# Side-chain edits in a minibinder against a CoA hydrolase

The target was 1,4-dihydroxy-2-naphthoyl-CoA hydrolase from Acaryochloridaceae.

Target sequence: MYTRTVRLQDTDAAGVVYFTSALDICHEAFEDSLMGAGIDIRTFFSNPDTATPIIHADIDFLKPSFCGDQLTLQLSTHQLAEDEFEVRYNITAVNKGERLIAKATIRHVCINPINRQRQPLPKELVTWIQRWSLAMS

Starting minibinder: SPFRARPEDAERARALIDRLNAQLGYRGDFTLDLERRGDEWFLVFRDRNPGLVTVLKVVPGYLVRQ

In silico complex, binder last:
Amino acid sequence: MYTRTVRLQDTDAAGVVYFTSALDICHEAFEDSLMGAGIDIRTFFSNPDTATPIIHADIDFLKPSFCGDQLTLQLSTHQLAEDEFEVRYNITAVNKGERLIAKATIRHVCINPINRQRQPLPKELVTWIQRWSLAMS
Amino acid sequence: SPFRARPEDAERARALIDRLNAQLGYRGDFTLDLERRGDEWFLVFRDRNPGLVTVLKVVPGYLVRQ
Repeated sequence: MYTRTVRLQDTDAAGVVYFTSALDICHEAFEDSLMGAGIDIRTFFSNPDTATPIIHADIDFLKPSFCGDQLTLQLSTHQLAEDEFEVRYNITAVNKGERLIAKATIRHVCINPINRQRQPLPKELVTWIQRWSLAMS
Repeated sequence: SPFRARPEDAERARALIDRLNAQLGYRGDFTLDLERRGDEWFLVFRDRNPGLVTVLKVVPGYLVRQ
């Protein structure tokens, strides 16, 4: 579970969290969960043989969120194919009672960045997917 | 609620996807299209090489006027 305070820079001119900021915060929670699985993210993201680009993202806003809100993100992982997984996020504000702010899905594919071909997920990612697969369902 | 796609929304989505993918180890060369699929709208980023398409769903909440 990842917690984060909404900063002024996360909000738009209307003072509410903008959709790209919310997806950025989801990405922060994704990195936090990798560290929680014991993955050294510095080494993992600098591996020249493996890339996991995004092939899909969606976010549904249910309620607005404002600068100073305390967010908690829960995520669950789902392997979709040998070379493909997705992460589903619930974004909850926990200051002033629990309020579900948004739900998001971000889907990734594993590619060798040298030849740009799809390839199987590395073992450490599969292990992380298995550990986080029950977190929200 | 009504949908209004603004040009800056597409540019910000492009910048987000480019930055996150670069951090994830992939530098794409995407073209951007706006596509309707049923009652929903999607930003579709197609890589120059045909192996990768990135889809961002345009959600109603962020397109509603403030």

All structures and changes in binding described here came from computation, not from experiment.

## The first helix and the loop after it

The first variant changed N to I at position 21, in the binder's first helix. The asparagine had rested against target P53 and hydrogen-bonded to the backbone of target I54. Predicted binding was far weaker, and the starting design remained the incumbent, the best design so far and the basis for the next edit. The variant could not be placed reliably on the target. Isoleucine's side chain cannot form hydrogen bonds, so losing that link was a likely cause.

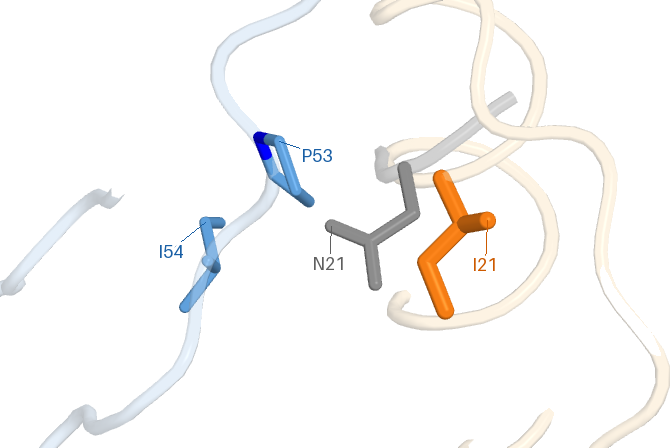
N to I at position 21, with the old side chain in gray, the new one in orange, and target P53 and I54 in blue. Dashes in these pictures mark polar contacts in a single prediction; only those that persist from model to model count as bonds in the text.

Next came two edits together, A to I at position 13 and G to F at position 25. The alanine had sat against target F19, while the glycine, just past the helix, had grazed target A51 and P113. The modelled interface deteriorated sharply, and both edits were dropped. No trustworthy pose emerged. Isoleucine may have crowded F19, or the loop may have needed glycine's flexibility.

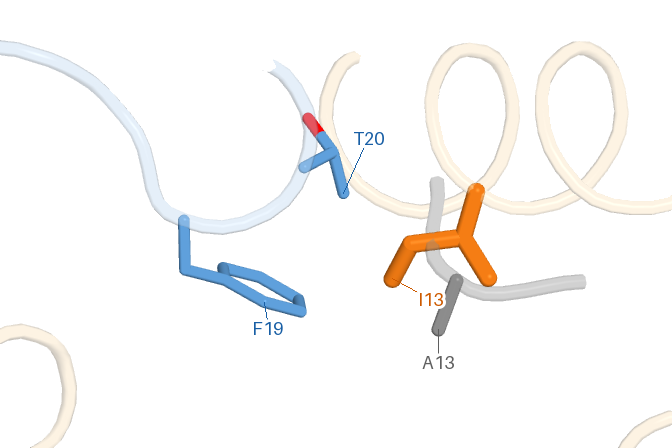
A to I at position 13, beside target F19 and T20.

Changing L to R at position 24 replaced a side chain nestled among target H27, F45, T52, P53, I54 and H108. The leucine's backbone had also hydrogen-bonded to that of T52. Predicted binding was about the same, and the incumbent stayed. The arginine lay against target S46 instead, while binder E8 picked up target Y18 and binder Q23 met target F45. Contacts with target F19 and F61 were lost elsewhere, so a shifted pose may have traded one set of interactions for another.

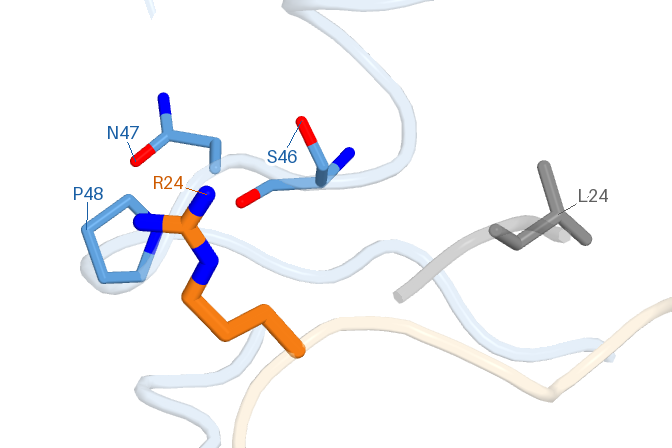
L to R at position 24 near target S46, N47 and P48, with the old binder overlaid on the new pose.

Earlier in the helix, R to S at position 12 shortened a residue that had leaned on target Y18. This left the modelled interface essentially as good as before, and the edit was not kept. Serine still touched Y18, as did binder D9, and binder Y62 gained a backbone hydrogen bond with target F61. Arginine's length and charge appeared dispensable here.

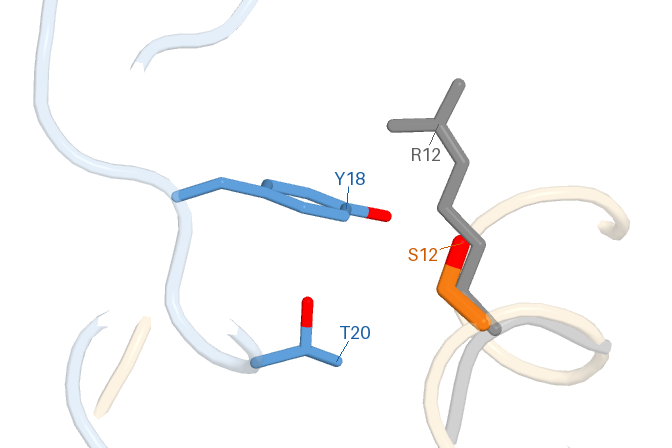
R to S at position 12, with target Y18 and T20.

Another variant combined R to D at position 12 with A to L at position 13, altering the residues that had touched target Y18 and F19, respectively. Predicted binding weakened, so neither edit was retained. The aspartate only brushed target T20, the leucine contacted target F19 and T20, and binder L52 lost target I111. Leaving Y18 could have been costly, as could extra bulk at position 13, but neither edit was tried alone.

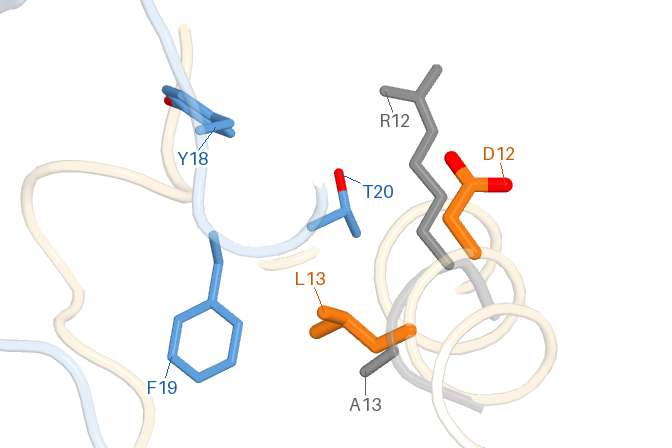
R to D at position 12 and A to L at position 13, with target Y18, F19 and T20.

N to E at position 21 was paired with R to E at position 27. The asparagine had engaged target P53 and I54, and the arginine's backbone had hydrogen-bonded to target R116. The result was much weaker predicted binding, and the incumbent stood. With no dependable pose, the cause remained uncertain. Charged glutamate lacks asparagine's hydrogen-bond donor, as isoleucine does, though the charge reversal at position 27 may also have mattered.

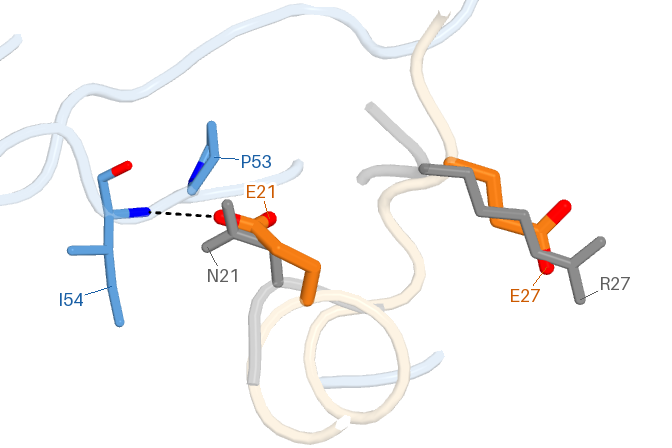
The variant with N to E at position 21 and R to E at position 27, shown around target P53 and I54.

## The third strand, its flanking loops and the helix

P to S at position 50 altered the loop before the binder's third strand, where proline had made no lasting contact with the target. The modelled interface improved, and this variant became the incumbent. Serine settled against target R116, which binder Y26, R27 and D47 already engaged. Removing proline's rigid ring may have let the loop fit around that arginine.

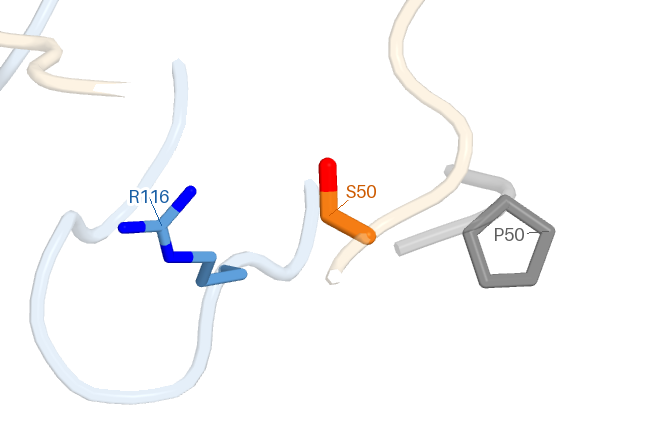
P to S at position 50 beside target R116, with the old binder superimposed on the new pose.

Within the strand, K to Y at position 57 replaced a lysine that had paired its backbone with target A57 and lain against target D58. Predicted binding hardly moved, so lysine stayed. Tyrosine preserved both interactions, backbone pairing extended to target I59, and binder V58 reached target F19 and I59. The contacts did not explain why this brought no gain.

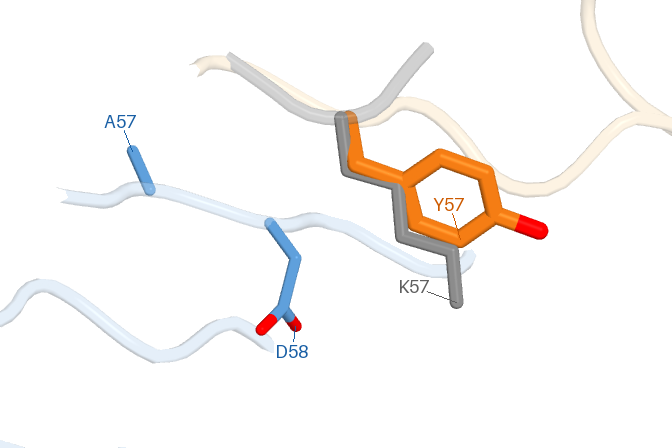
K to Y at position 57, with target A57 and D58.

Back on the helix, L to I at position 20 reshaped a side chain that had contacted target H27 and I54. The modelled interface deteriorated, and leucine was kept. Isoleucine touched the same residues, and binder Q23 gained a hydrogen bond to H27, but binder L24 lost target P53, I54 and H108. Isoleucine branches closer to the backbone and suits helices less well, so it may have changed how the helix sat.

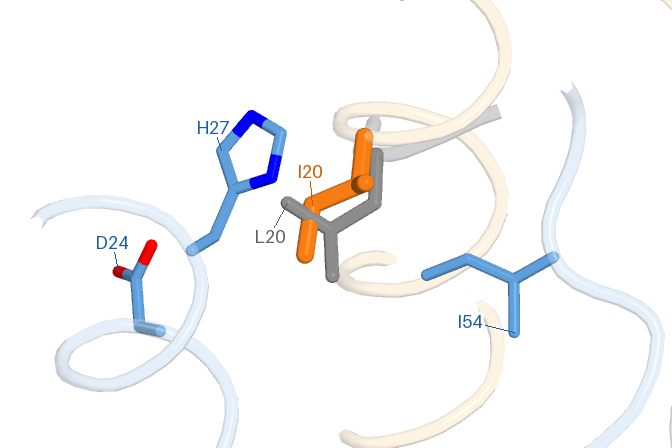
L to I at position 20, among target D24, H27 and I54.

Just beyond the strand, V to P at position 59 replaced a valine that had only skimmed target I59 and D60. Predicted binding was stronger, and proline joined S50 in a new incumbent. Its ring rested on target F19, while binder K57 formed a salt bridge with target D60 and binder R12 hydrogen-bonded to target S21. Proline often packs well against aromatic rings, and its restricted backbone may also have steadied the end of the strand.

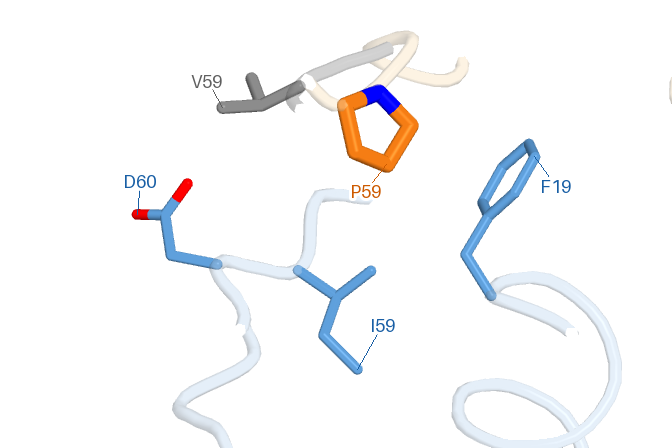
V to P at position 59, with target F19, I59 and D60.

The next variant carried A to V at position 5 and V to R at position 55. The alanine had no persistent target contact, whereas binder V55 had made backbone hydrogen bonds with target I55 and A57. Together the edits improved the modelled interface, and both entered the incumbent. Neither position changed its contacts, but binder F42 met target H56, and binder R12 moved its hydrogen bond from target S21 to Y18. The benefit may have been indirect and could not be assigned to either edit.

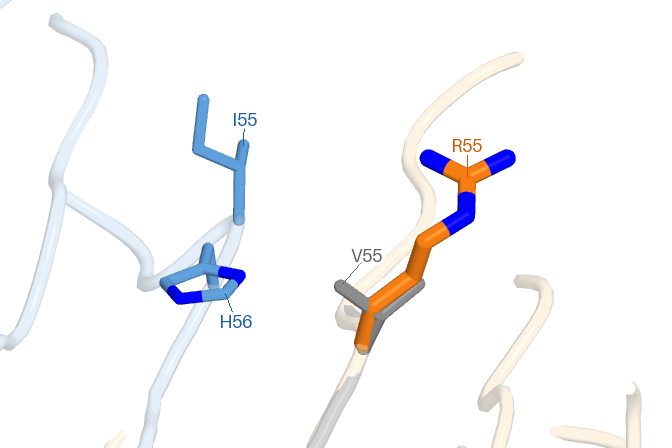
V to R at position 55, alongside target I55 and H56.

N to T at position 21 put a shorter polar residue where asparagine had touched target P53 and bonded to the backbone of target I54. Weaker predicted binding followed, leaving the incumbent in place. Threonine made only glancing contact with P53 and lacked the hydrogen bond. Binder L24 also lost target H27, F30 and F45, although binder L16 and Q23 gained contacts. Taken with the isoleucine and glutamate variants, this suggested that the site needed both the reach and the donor group of asparagine's amide.

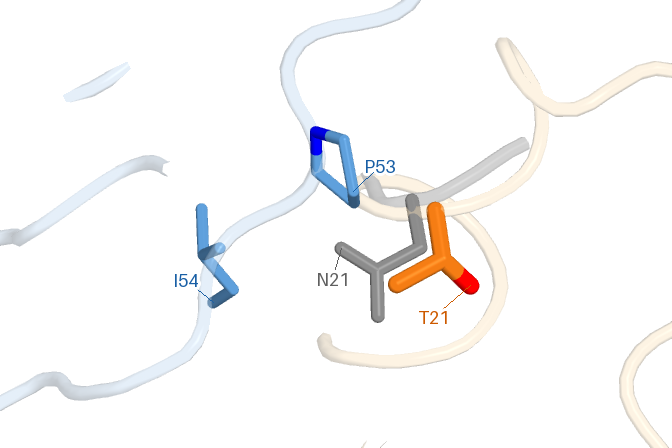
N to T at position 21, next to target P53 and I54.

## Along the target's strand and around its Y18 and F19

P to W at position 59 exchanged the compact ring that had rested on target F19 for a large aromatic one. The modelled interface deteriorated, and proline was retained. Tryptophan hydrogen-bonded to the backbone of target I59 and lay against target D60 and F61. However, it no longer touched F19, and binder Y62 lost its hydrogen bond to that residue's backbone. The new contacts apparently could not replace proline's fit or rigidity.

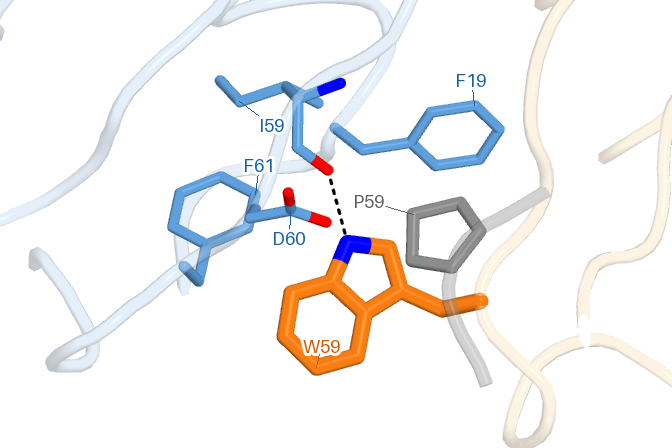
P to W at position 59, with target F19, I59, D60 and F61.

R to Q at position 12 came with K to R at position 57. Binder R12 had touched and hydrogen-bonded to target Y18, while K57 had engaged target A57, D58 and D60. There was little difference in predicted binding, and the incumbent held. Glutamine kept the Y18 contact, with binder D9 now supplying a hydrogen bond. The new arginine preserved lysine's interactions, including the salt bridge, and added a bond to the backbone of target I59. The replacements seemed to do much the same work as the originals.

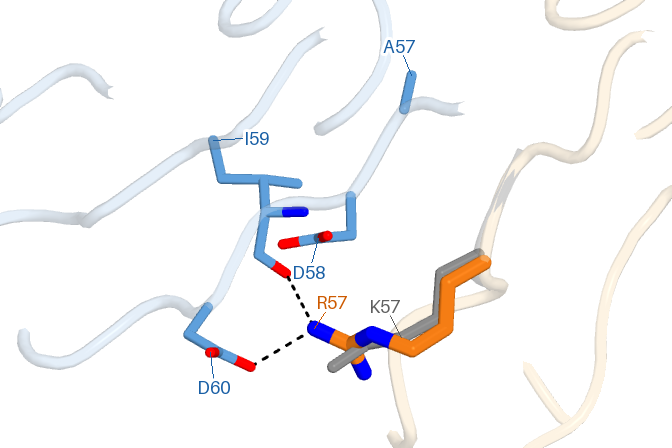
K to R at position 57, facing target A57, D58, I59 and D60.

With L to M at position 56, a more flexible side chain replaced one that had contacted target F19 and A57. The modelled interface was comparable, and leucine stayed. Methionine kept F19 and reached target L23 in place of A57, while binder T54 gained target I55. Either hydrophobic residue appeared able to fill this space.

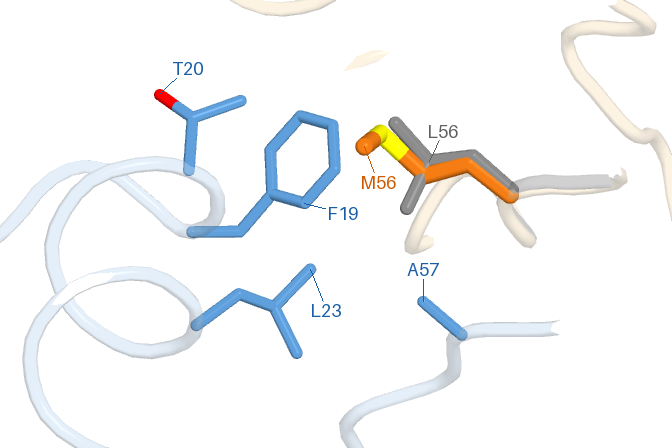
L to M at position 56, among target F19, T20, L23 and A57.

R to D at position 55 reversed the charge of a residue whose backbone had paired with target I55 and A57. Predicted binding held roughly steady, and the edit was not adopted. Aspartate maintained the pairing and also touched and hydrogen-bonded to target H56. Tolerance of opposite charges suggested that this position worked mainly through its backbone.

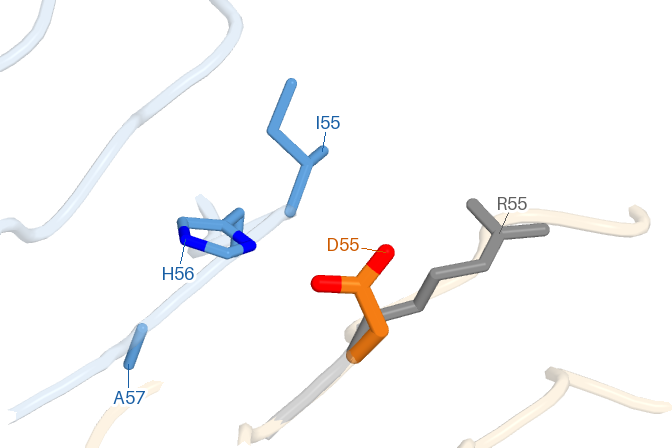
R to D at position 55, with target I55, H56 and A57.

## The interface as a whole

The best design overall carried A to V at position 5, P to S at position 50, V to R at position 55 and V to P at position 59. Its predicted binding was far stronger than that of the start, and its interface was modelled with confidence.

Final minibinder: SPFRVRPEDAERARALIDRLNAQLGYRGDFTLDLERRGDEWFLVFRDRNSGLVTRLKVPPGYLVRQ

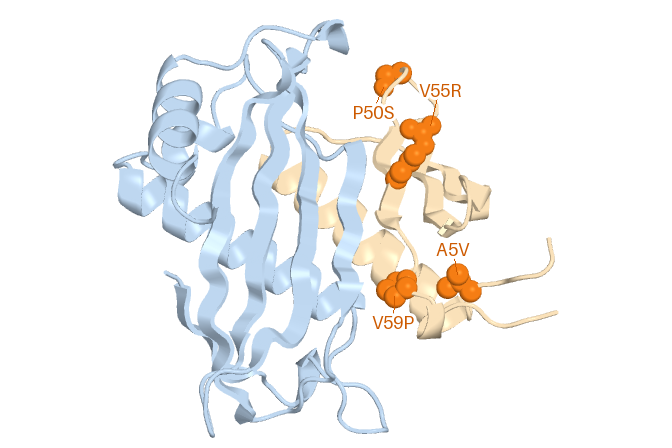
The final complex, with the target in pale blue, the binder in pale orange and the side chains that differ from the start as orange spheres.

The predictions favored a binder that paired a strand with target I55 and A57 and laid a helix across target D24, H27, P53 and I54. On that helix, the clearest preferences were asparagine at position 21, bonding to the target's backbone, and leucine over isoleucine at position 20. Binder L24 packed extensively, yet arginine was tolerated there. Binder L16 and R19 contacted target D24 but were never varied.

In the binder's loops, the predictions favored serine over proline at position 50, joining Y26, R27 and D47 around target R116. At position 59 they favored proline, seated on target F19. The strand was more permissive with its backbone pairing intact: position 55 accepted either charge, position 56 leucine or methionine, and position 57 lysine, arginine or tyrosine. On the helix, position 12 accepted several residues that stayed in touch with target Y18.

The edits to avoid, by these predictions, were replacing binder N21, putting isoleucine at position 20 and putting tryptophan at position 59. Bulk at positions 13 and 25 and acidic residues at 12 and 27 were also suspect, though they were seen only in paired edits.